Designing an antibody Fv against an XRE family regulator

The target is a transcriptional regulator of the XRE family from Alicyclobacillus, possibly a single domain of it. Its site comprises a helical stretch, the loop that follows, and a few residues farther along the chain.

Target sequence: MLQSRLREARIAKNMKPSDVAKAVGITERAYRYIEAGERVPSLETAIKLEQVLGIPPRELLVQSNSTSEPGSEQGEHTA

Starting antibody: VH: QVQLVQSGAEVKKPGASVKVSCRASGYTSLGYSRHWVRQAPGQGLEWMGWSNGLTGNTNYTQKFQGRVTLTTDTSINTAYMELSRLRPDDTAVYYCARRNYGDDDVIGLIPWGQGTLVTVSS VL: QSVLTQPPSASGSPGQSVTISCTGTSNDDGLRDYASWYQHHPGKAPKLMIYEVSKRLSGVPDRFSGSKSGNTASLTVSGLQAEDEADYYCNSDTEDPKSVFGGGTKLTVL

Predicted complex (target, then binder):
Amino acid sequence: MLQSRLREARIAKNMKPSDVAKAVGITERAYRYIEAGERVPSLETAIKLEQVLGIPPRELLVQSNSTSEPGSEQGEHTA
Amino acid sequence: QVQLVQSGAEVKKPGASVKVSCRASGYTSLGYSRHWVRQAPGQGLEWMGWSNGLTGNTNYTQKFQGRVTLTTDTSINTAYMELSRLRPDDTAVYYCARRNYGDDDVIGLIPWGQGTLVTVSS
Amino acid sequence: QSVLTQPPSASGSPGQSVTISCTGTSNDDGLRDYASWYQHHPGKAPKLMIYEVSKRLSGVPDRFSGSKSGNTASLTVSGLQAEDEADYYCNSDTEDPKSVFGGGTKLTVL
């Protein structure tokens, strides 16, 4: 079962994948691939995703390769 | 130019496992998913799954769930496909390929590795 | 669950045109917008030719063209040459990002 910070944030905001894709200016197919982790977004797209979903770009562009529980790999800190 | 170089041919007995490697030359393959596709003799191309070493995510066709493990060592730009509990009908050429993308959408699988023949026989 | 159906074979004489079809189920394929086509010569790796229905990859001759109508994608090879003799596969993605190939069409140049 795949989990991602994007999916959790989207569901928490009561948004469909199509809603996020529209807000960011990409196709729904591209967004679904990014959310599933098959595709890493460009920096520009990652910044727009932060504006929409609140997920910092570094959490989308740099991730651990080890198995972990959702959220445990991504302790978010505000400097 | 980016190339995918796969490990050499393997001969295995039923019940064994095989681990095929797929090394990307060049810097630009980080963050791109690696897909695995096989072709058994006399058969068409069969998609198996993908892994993305940067996101840590994978997906597989249901047929291979429980027998296939897709991993990545990002330090050497190498993806691996391990298939366990081999059967004679797993005899095939196994290809890796990189998923390429446009700005807003998906292009397709390019480039491809040269293929790895895995023969499963008693 | 997605199935992409291709004729098992197609043929034409040098210089002619041949069209290969790829038909998906009505419920769960991406052929309308995202079909792609691969050429596979025995002993070589598959080669992406066409993506997003009709876009040719750089370096692919313009005698290869793609189109769609409804739930059927088509690859047309015009001006057939001997080196076009190969297997041709359509490909598309399912909604859960998985991928599927059609069964393949063996193109023979007579």

The prefixes H: and L: mark the antibody's heavy and light chains, and unprefixed residues belong to the target. Numbering is sequential along each chain. All structures and binding changes here are computed, not measured. Each variant is compared with the reference, the best design so far.

Variant 1 combines N to L at position H:52, R to Y at H:99, Y to F at H:101 and D to T at L:93. The original heavy-chain residues all make polar contacts with E38, while L:D93 bonds to R29 and Y33. Predicted binding is far weaker, with no reliable pose. Removing so much polar pairing at once may be responsible, but no single substitution can be blamed.

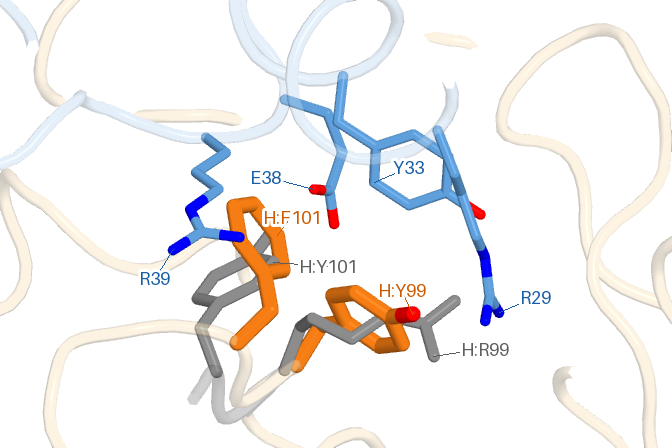
Y to F at H:101 and R to Y at H:99, overlaid on the reference pose near R29, Y33, E38 and R39, with old side chains gray, new ones orange and target residues blue. These views use one predicted model apiece and draw its polar contacts as dashes; a bond that most other predictions lack is treated as absent in the text.

Variant 2 changes G to F at position H:31, where glycine grazes V40. This is expected to reduce affinity. The pose moves and the ring finds no lasting contact, so the added bulk apparently has nowhere useful to sit.

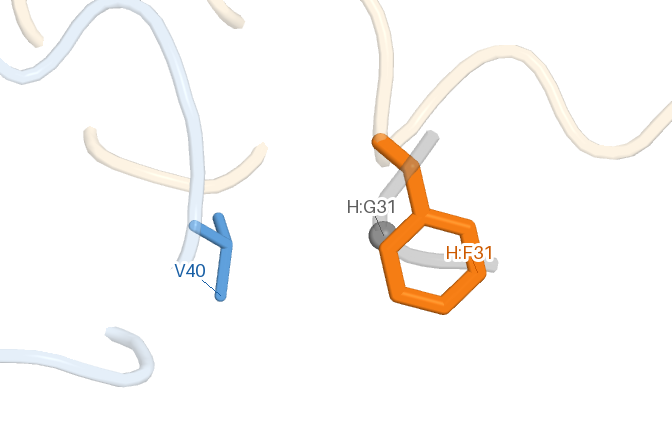
G to F at H:31, beside V40.

Variant 3 changes N to S at position H:52, which hydrogen-bonds to the E38 backbone. Predicted binding is weaker. Serine keeps that bond, but the antibody shifts and, despite new contacts elsewhere, CDR-H3 loses backbone hydrogen bonds to R39. The shorter side chain may satisfy its partner at the expense of the wider fit.

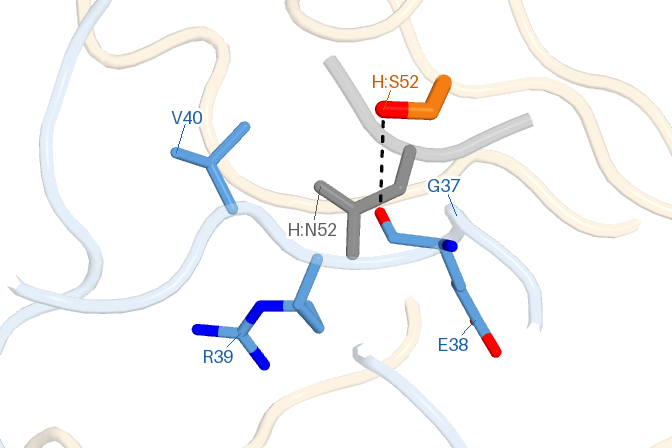
N to S at H:52, with G37, E38, R39 and V40.

Variant 4 pairs S to N at position H:33 with G to S at H:56. The original serine hydrogen-bonds to E38, and the glycine brushes S64. A large drop in affinity is expected, and no dependable pose emerges. Crowding beside E38 or lost glycine flexibility could each contribute.

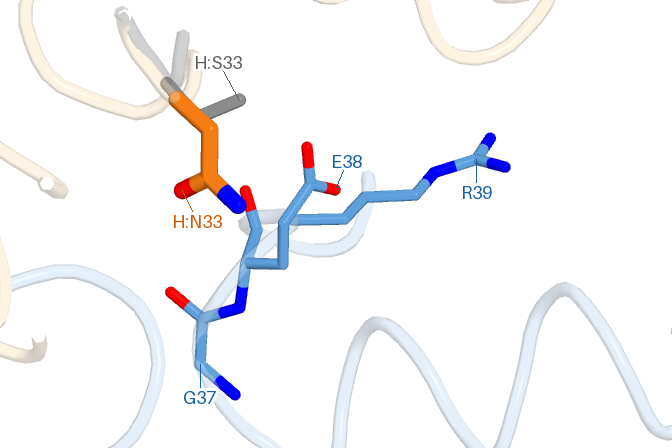
S to N at H:33, overlaid on the reference pose near G37, E38 and R39.

Variant 5 changes P to V at position L:97, which rests against Y33 and A36. The substitution is expected to enhance affinity, and this becomes the reference. Valine keeps those contacts and also reaches R32 and E38, suggesting that its branched, nonpolar side chain covers this helix face better.

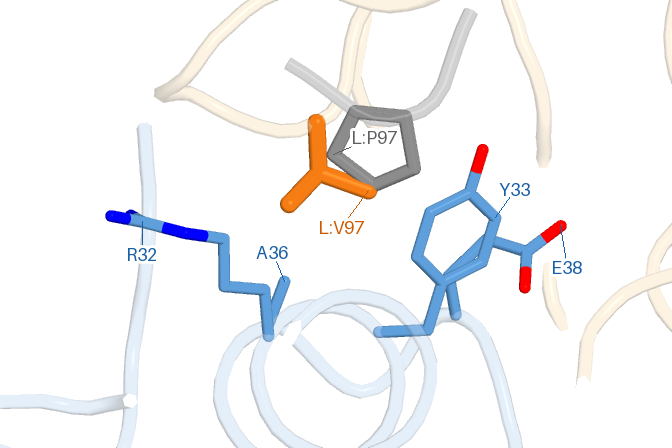
P to V at L:97, with R32, Y33, A36 and E38.

Variant 6 makes R to W at position H:99, Y to F at H:101, E to Q at L:52 and V to K at L:97. The old heavy-chain residues bond to E38, L:E52 has no stable contact, and L:V97 lies on the helix. Predicted binding is much weaker, without a trustworthy pose. An aromatic at H:99 may crowd the interface, or lysine may repel R32, but the causes cannot be separated.

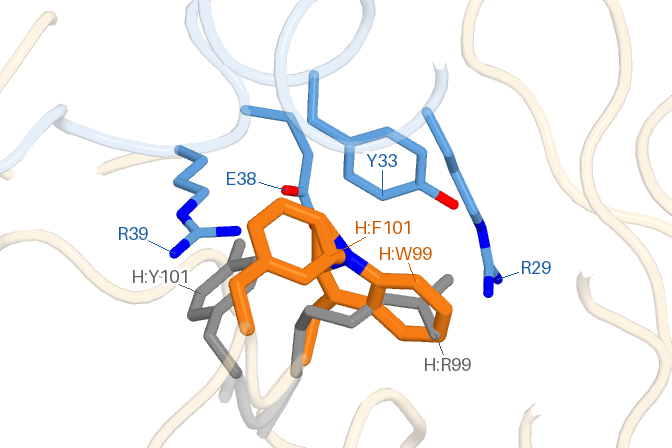
Y to F at H:101 and R to W at H:99, overlaid on the reference pose near R29, Y33, E38 and R39.

Variant 7 changes N to A at position H:57, which lies against G37. Predicted binding is about the same, so the reference stands. Alanine still touches G37 in a shifted pose, implying that the amide adds little.

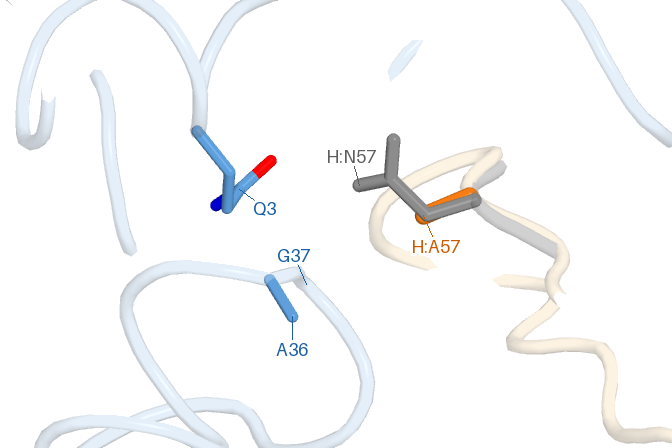
N to A at H:57, with Q3, A36 and G37.

Variant 8 changes L to N at position H:54, which contacts V40 and makes a backbone hydrogen bond with S64. Expected affinity hardly moves, and leucine stays. Asparagine preserves both interactions and adds contact with Q63. A backbone bond needs no particular side chain, which may explain the tolerance.

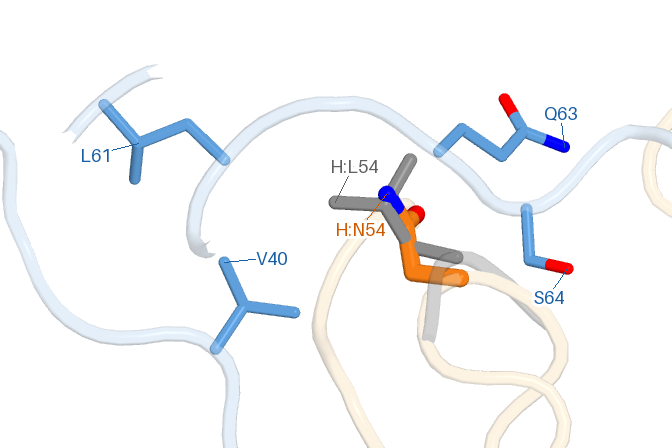
L to N at H:54, with V40, L61, Q63 and S64.

Variant 9 combines R to A at position H:99 with V to P at H:106. The arginine bonds to Y33 and forms a salt bridge with E38, but sits near the positive R29; the valine touches R29 and Y33. Predicted binding is stronger, and both substitutions carry forward. Alanine gives up the salt bridge, proline adds a backbone hydrogen bond to R29, and in the adjusted pose H:D104 pairs with R39. Relieved repulsion and a stiffer loop are both plausible contributors.

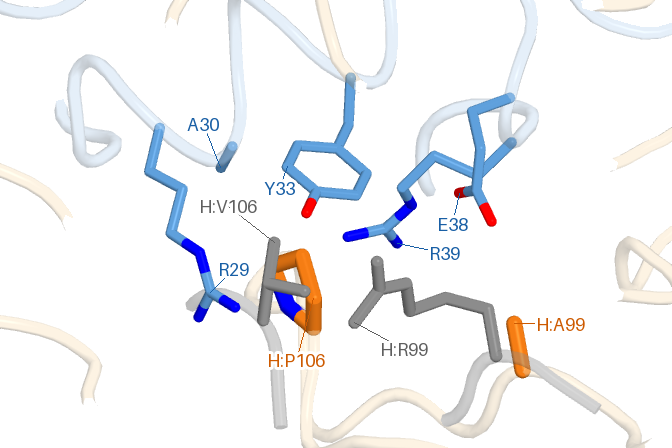
V to P at H:106 and R to A at H:99, with R29, A30, Y33, E38 and R39.

Variant 10 tests N to A at position H:57 in this new reference, where asparagine still touches G37. No real change in affinity is expected, and the substitution is not kept. Alanine maintains the contact, for which a methyl group seems sufficient.

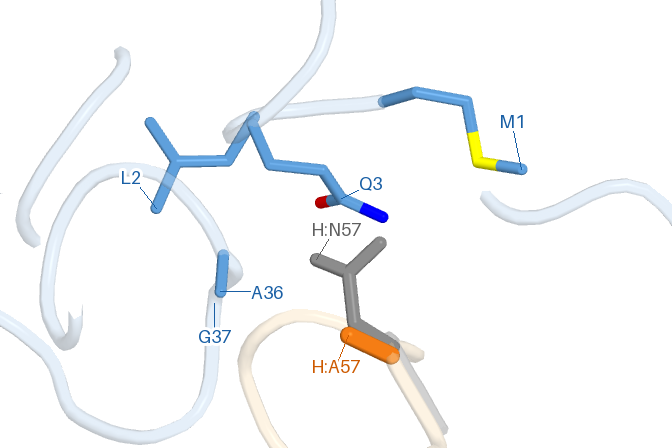
N to A at H:57, with M1, L2, Q3, A36 and G37.

Variant 11 pairs S to W at position H:33 with V to L at L:97. Serine bonds to the E38 backbone, while valine contacts R32, Y33, A36 and E38. Together they are expected to reduce affinity sharply. Tryptophan meets Y33 and E38, but leucine loses A36 and E38. As the pose shifts, E38 trades its bond with H:H35 for others, and H:W50 leaves A36 and G37. The larger side chains probably disrupt a close fit.

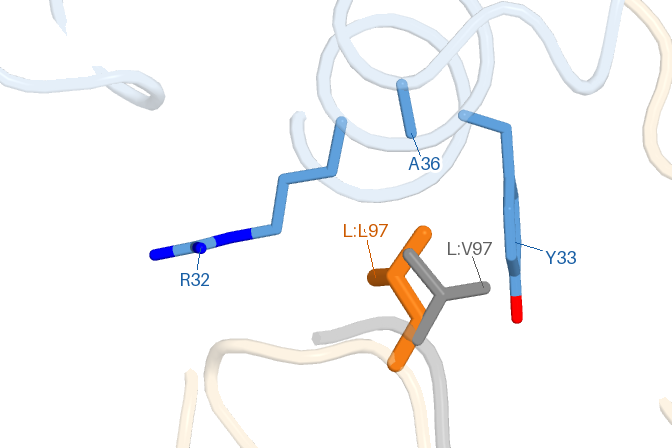
V to L at L:97, with the old antibody overlaid on the new pose near R32, Y33 and A36.

Variant 12 changes P to N at position H:106, which touches R29 and Y33 and bonds to R29 through its backbone. Predicted binding is essentially unchanged, and proline stays. Asparagine still touches R29 and hydrogen-bonds to R39, perhaps offsetting lost interactions, including those between H:Y101 and E38. Proline's rigidity therefore seems dispensable.

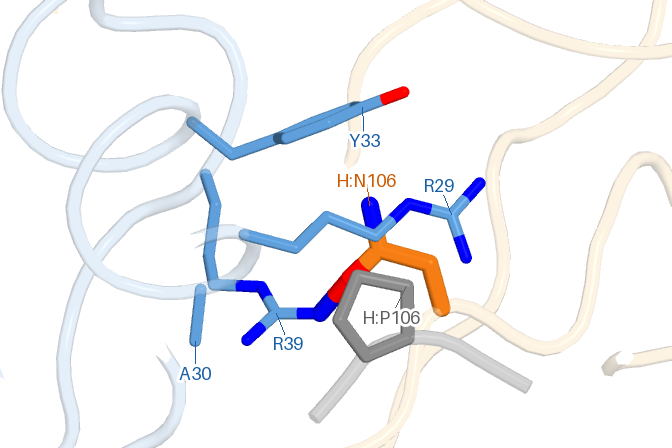
P to N at H:106, with R29, A30, Y33 and R39.

Variant 13 changes W to T at position H:50, whose ring covers A36, G37 and E38. Predicted binding becomes far weaker. Threonine hydrogen-bonds to E38, but the ring's packing is gone, the pose moves, and H:D104 loses its bonds to R39 and the S42 backbone. Glycine leaves the target's main chain exposed, and a broad, flat ring probably suits that surface better than a small polar group.

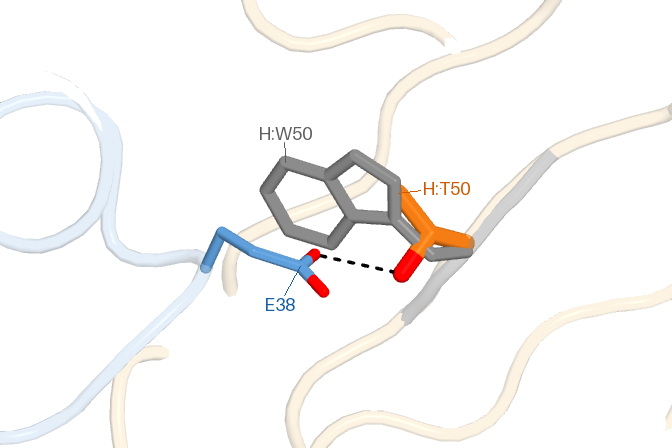
W to T at H:50, with the old antibody overlaid on the new pose near E38.

Variant 14 changes N to W at position H:57, next to G37. Expected affinity stays level, and the reference holds. Tryptophan also reaches S4 and E73, but H:D104 loses its bonds to S42 as the pose shifts. The gains and losses may simply cancel.

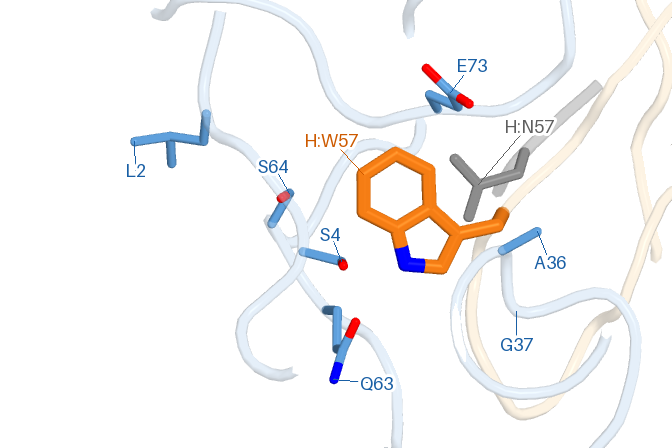
N to W at H:57, with L2, S4, A36, G37, Q63, S64 and E73.

Variant 15 combines N to A at position H:57, Y to P at H:101, D to E at H:105 and G to R at L:30. Beforehand, H:N57 touches G37, H:Y101 bonds to E38 and lies against R39, H:D105 bonds to T27, and L:G30 has no lasting contact. The set is expected to enhance affinity and becomes the reference. Alanine keeps G37, proline makes no persistent contact, and the longer glutamate retains T27 while forming a salt bridge with R29. H:N100 now bonds to R39 as H:D104 releases it. The new salt bridge and a reshaped loop may help, though neither is isolated. L:R30 sits near the like-charged R29 and R32, so its contacts do not explain the gain.

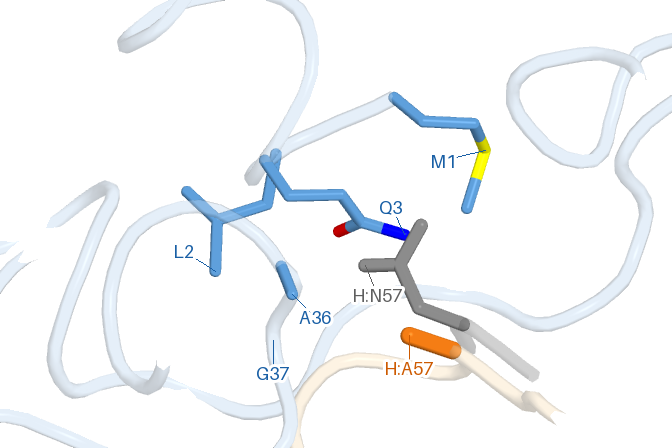
N to A at H:57, with M1, L2, Q3, A36 and G37.

Variant 16 restores starting residues: A to N at position H:57, A to R at H:99, P to V at H:106 and V to P at L:97. The outgoing residues touch G37, graze E38 and R39, contact R29, A30 and Y33, and span R32, Y33, A36 and E38, respectively. Predicted binding is weaker, so the reference remains. Arginine regains its salt bridge with E38 but again approaches R29, H:V106 loses A30, and L:P97 loses R32 and E38. Renewed repulsion and thinner packing are likely causes, consistent with variants 5 and 9.

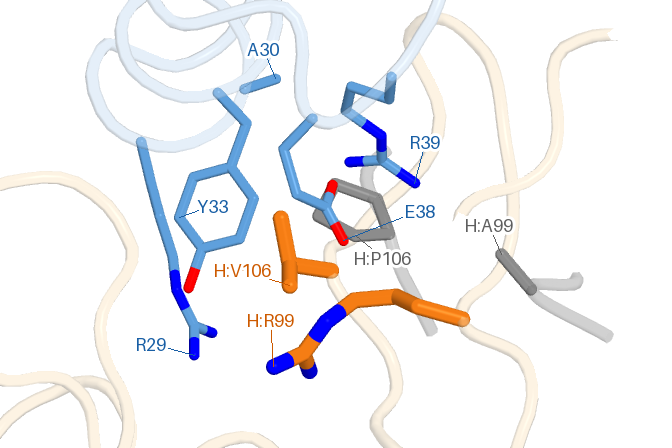
P to V at H:106 and A to R at H:99, with R29, A30, Y33, E38 and R39.

The best design is variant 15, which carries H:A57, H:A99, H:P101, H:E105, H:P106, L:R30 and L:V97. Its modelled interface is confident, and its predicted binding is far stronger than that of the starting antibody.

Final antibody: VH: QVQLVQSGAEVKKPGASVKVSCRASGYTSLGYSRHWVRQAPGQGLEWMGWSNGLTGATNYTQKFQGRVTLTTDTSINTAYMELSRLRPDDTAVYYCARANPGDDEPIGLIPWGQGTLVTVSS VL: QSVLTQPPSASGSPGQSVTISCTGTSNDDRLRDYASWYQHHPGKAPKLMIYEVSKRLSGVPDRFSGSKSGNTASLTVSGLQAEDEADYYCNSDTEDVKSVFGGGTKLTVL

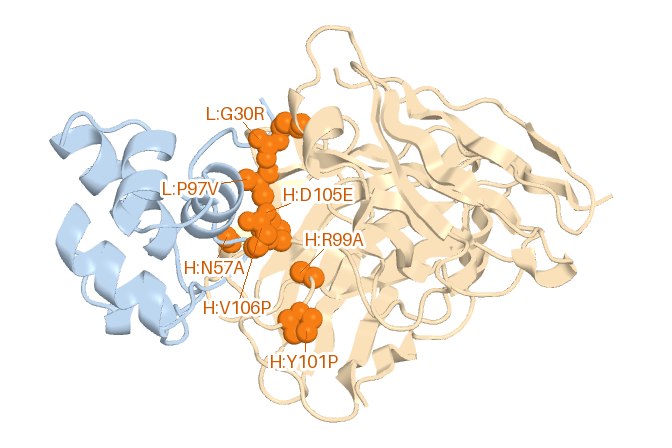
The final complex, with the target pale blue, the antibody pale orange and side chains that differ from the start as orange spheres.

The predictions favor a binder that covers A36, G37 and E38 with tryptophan at H:50 and surrounds E38 with compact hydrogen-bonding residues: H:S33, H:H35 and H:N52. On the helix, they favor valine at L:97 against R32, Y33 and A36, with acidic H:E105 and L:D93 facing R29. CDR-H3 supplies hydrogen bonds to R39 and S42, and the higher-ranked designs keep H:99 small and uncharged. Positions H:54, H:57 and H:106 tolerate the alternatives tried. The predictions argue against shrinking H:50 or H:52 and against bulk at H:31. Less certainly, because the substitutions came in groups, they discourage larger residues at H:33 and L:97, aromatics at H:99, and stripping several polar partners from E38 at once.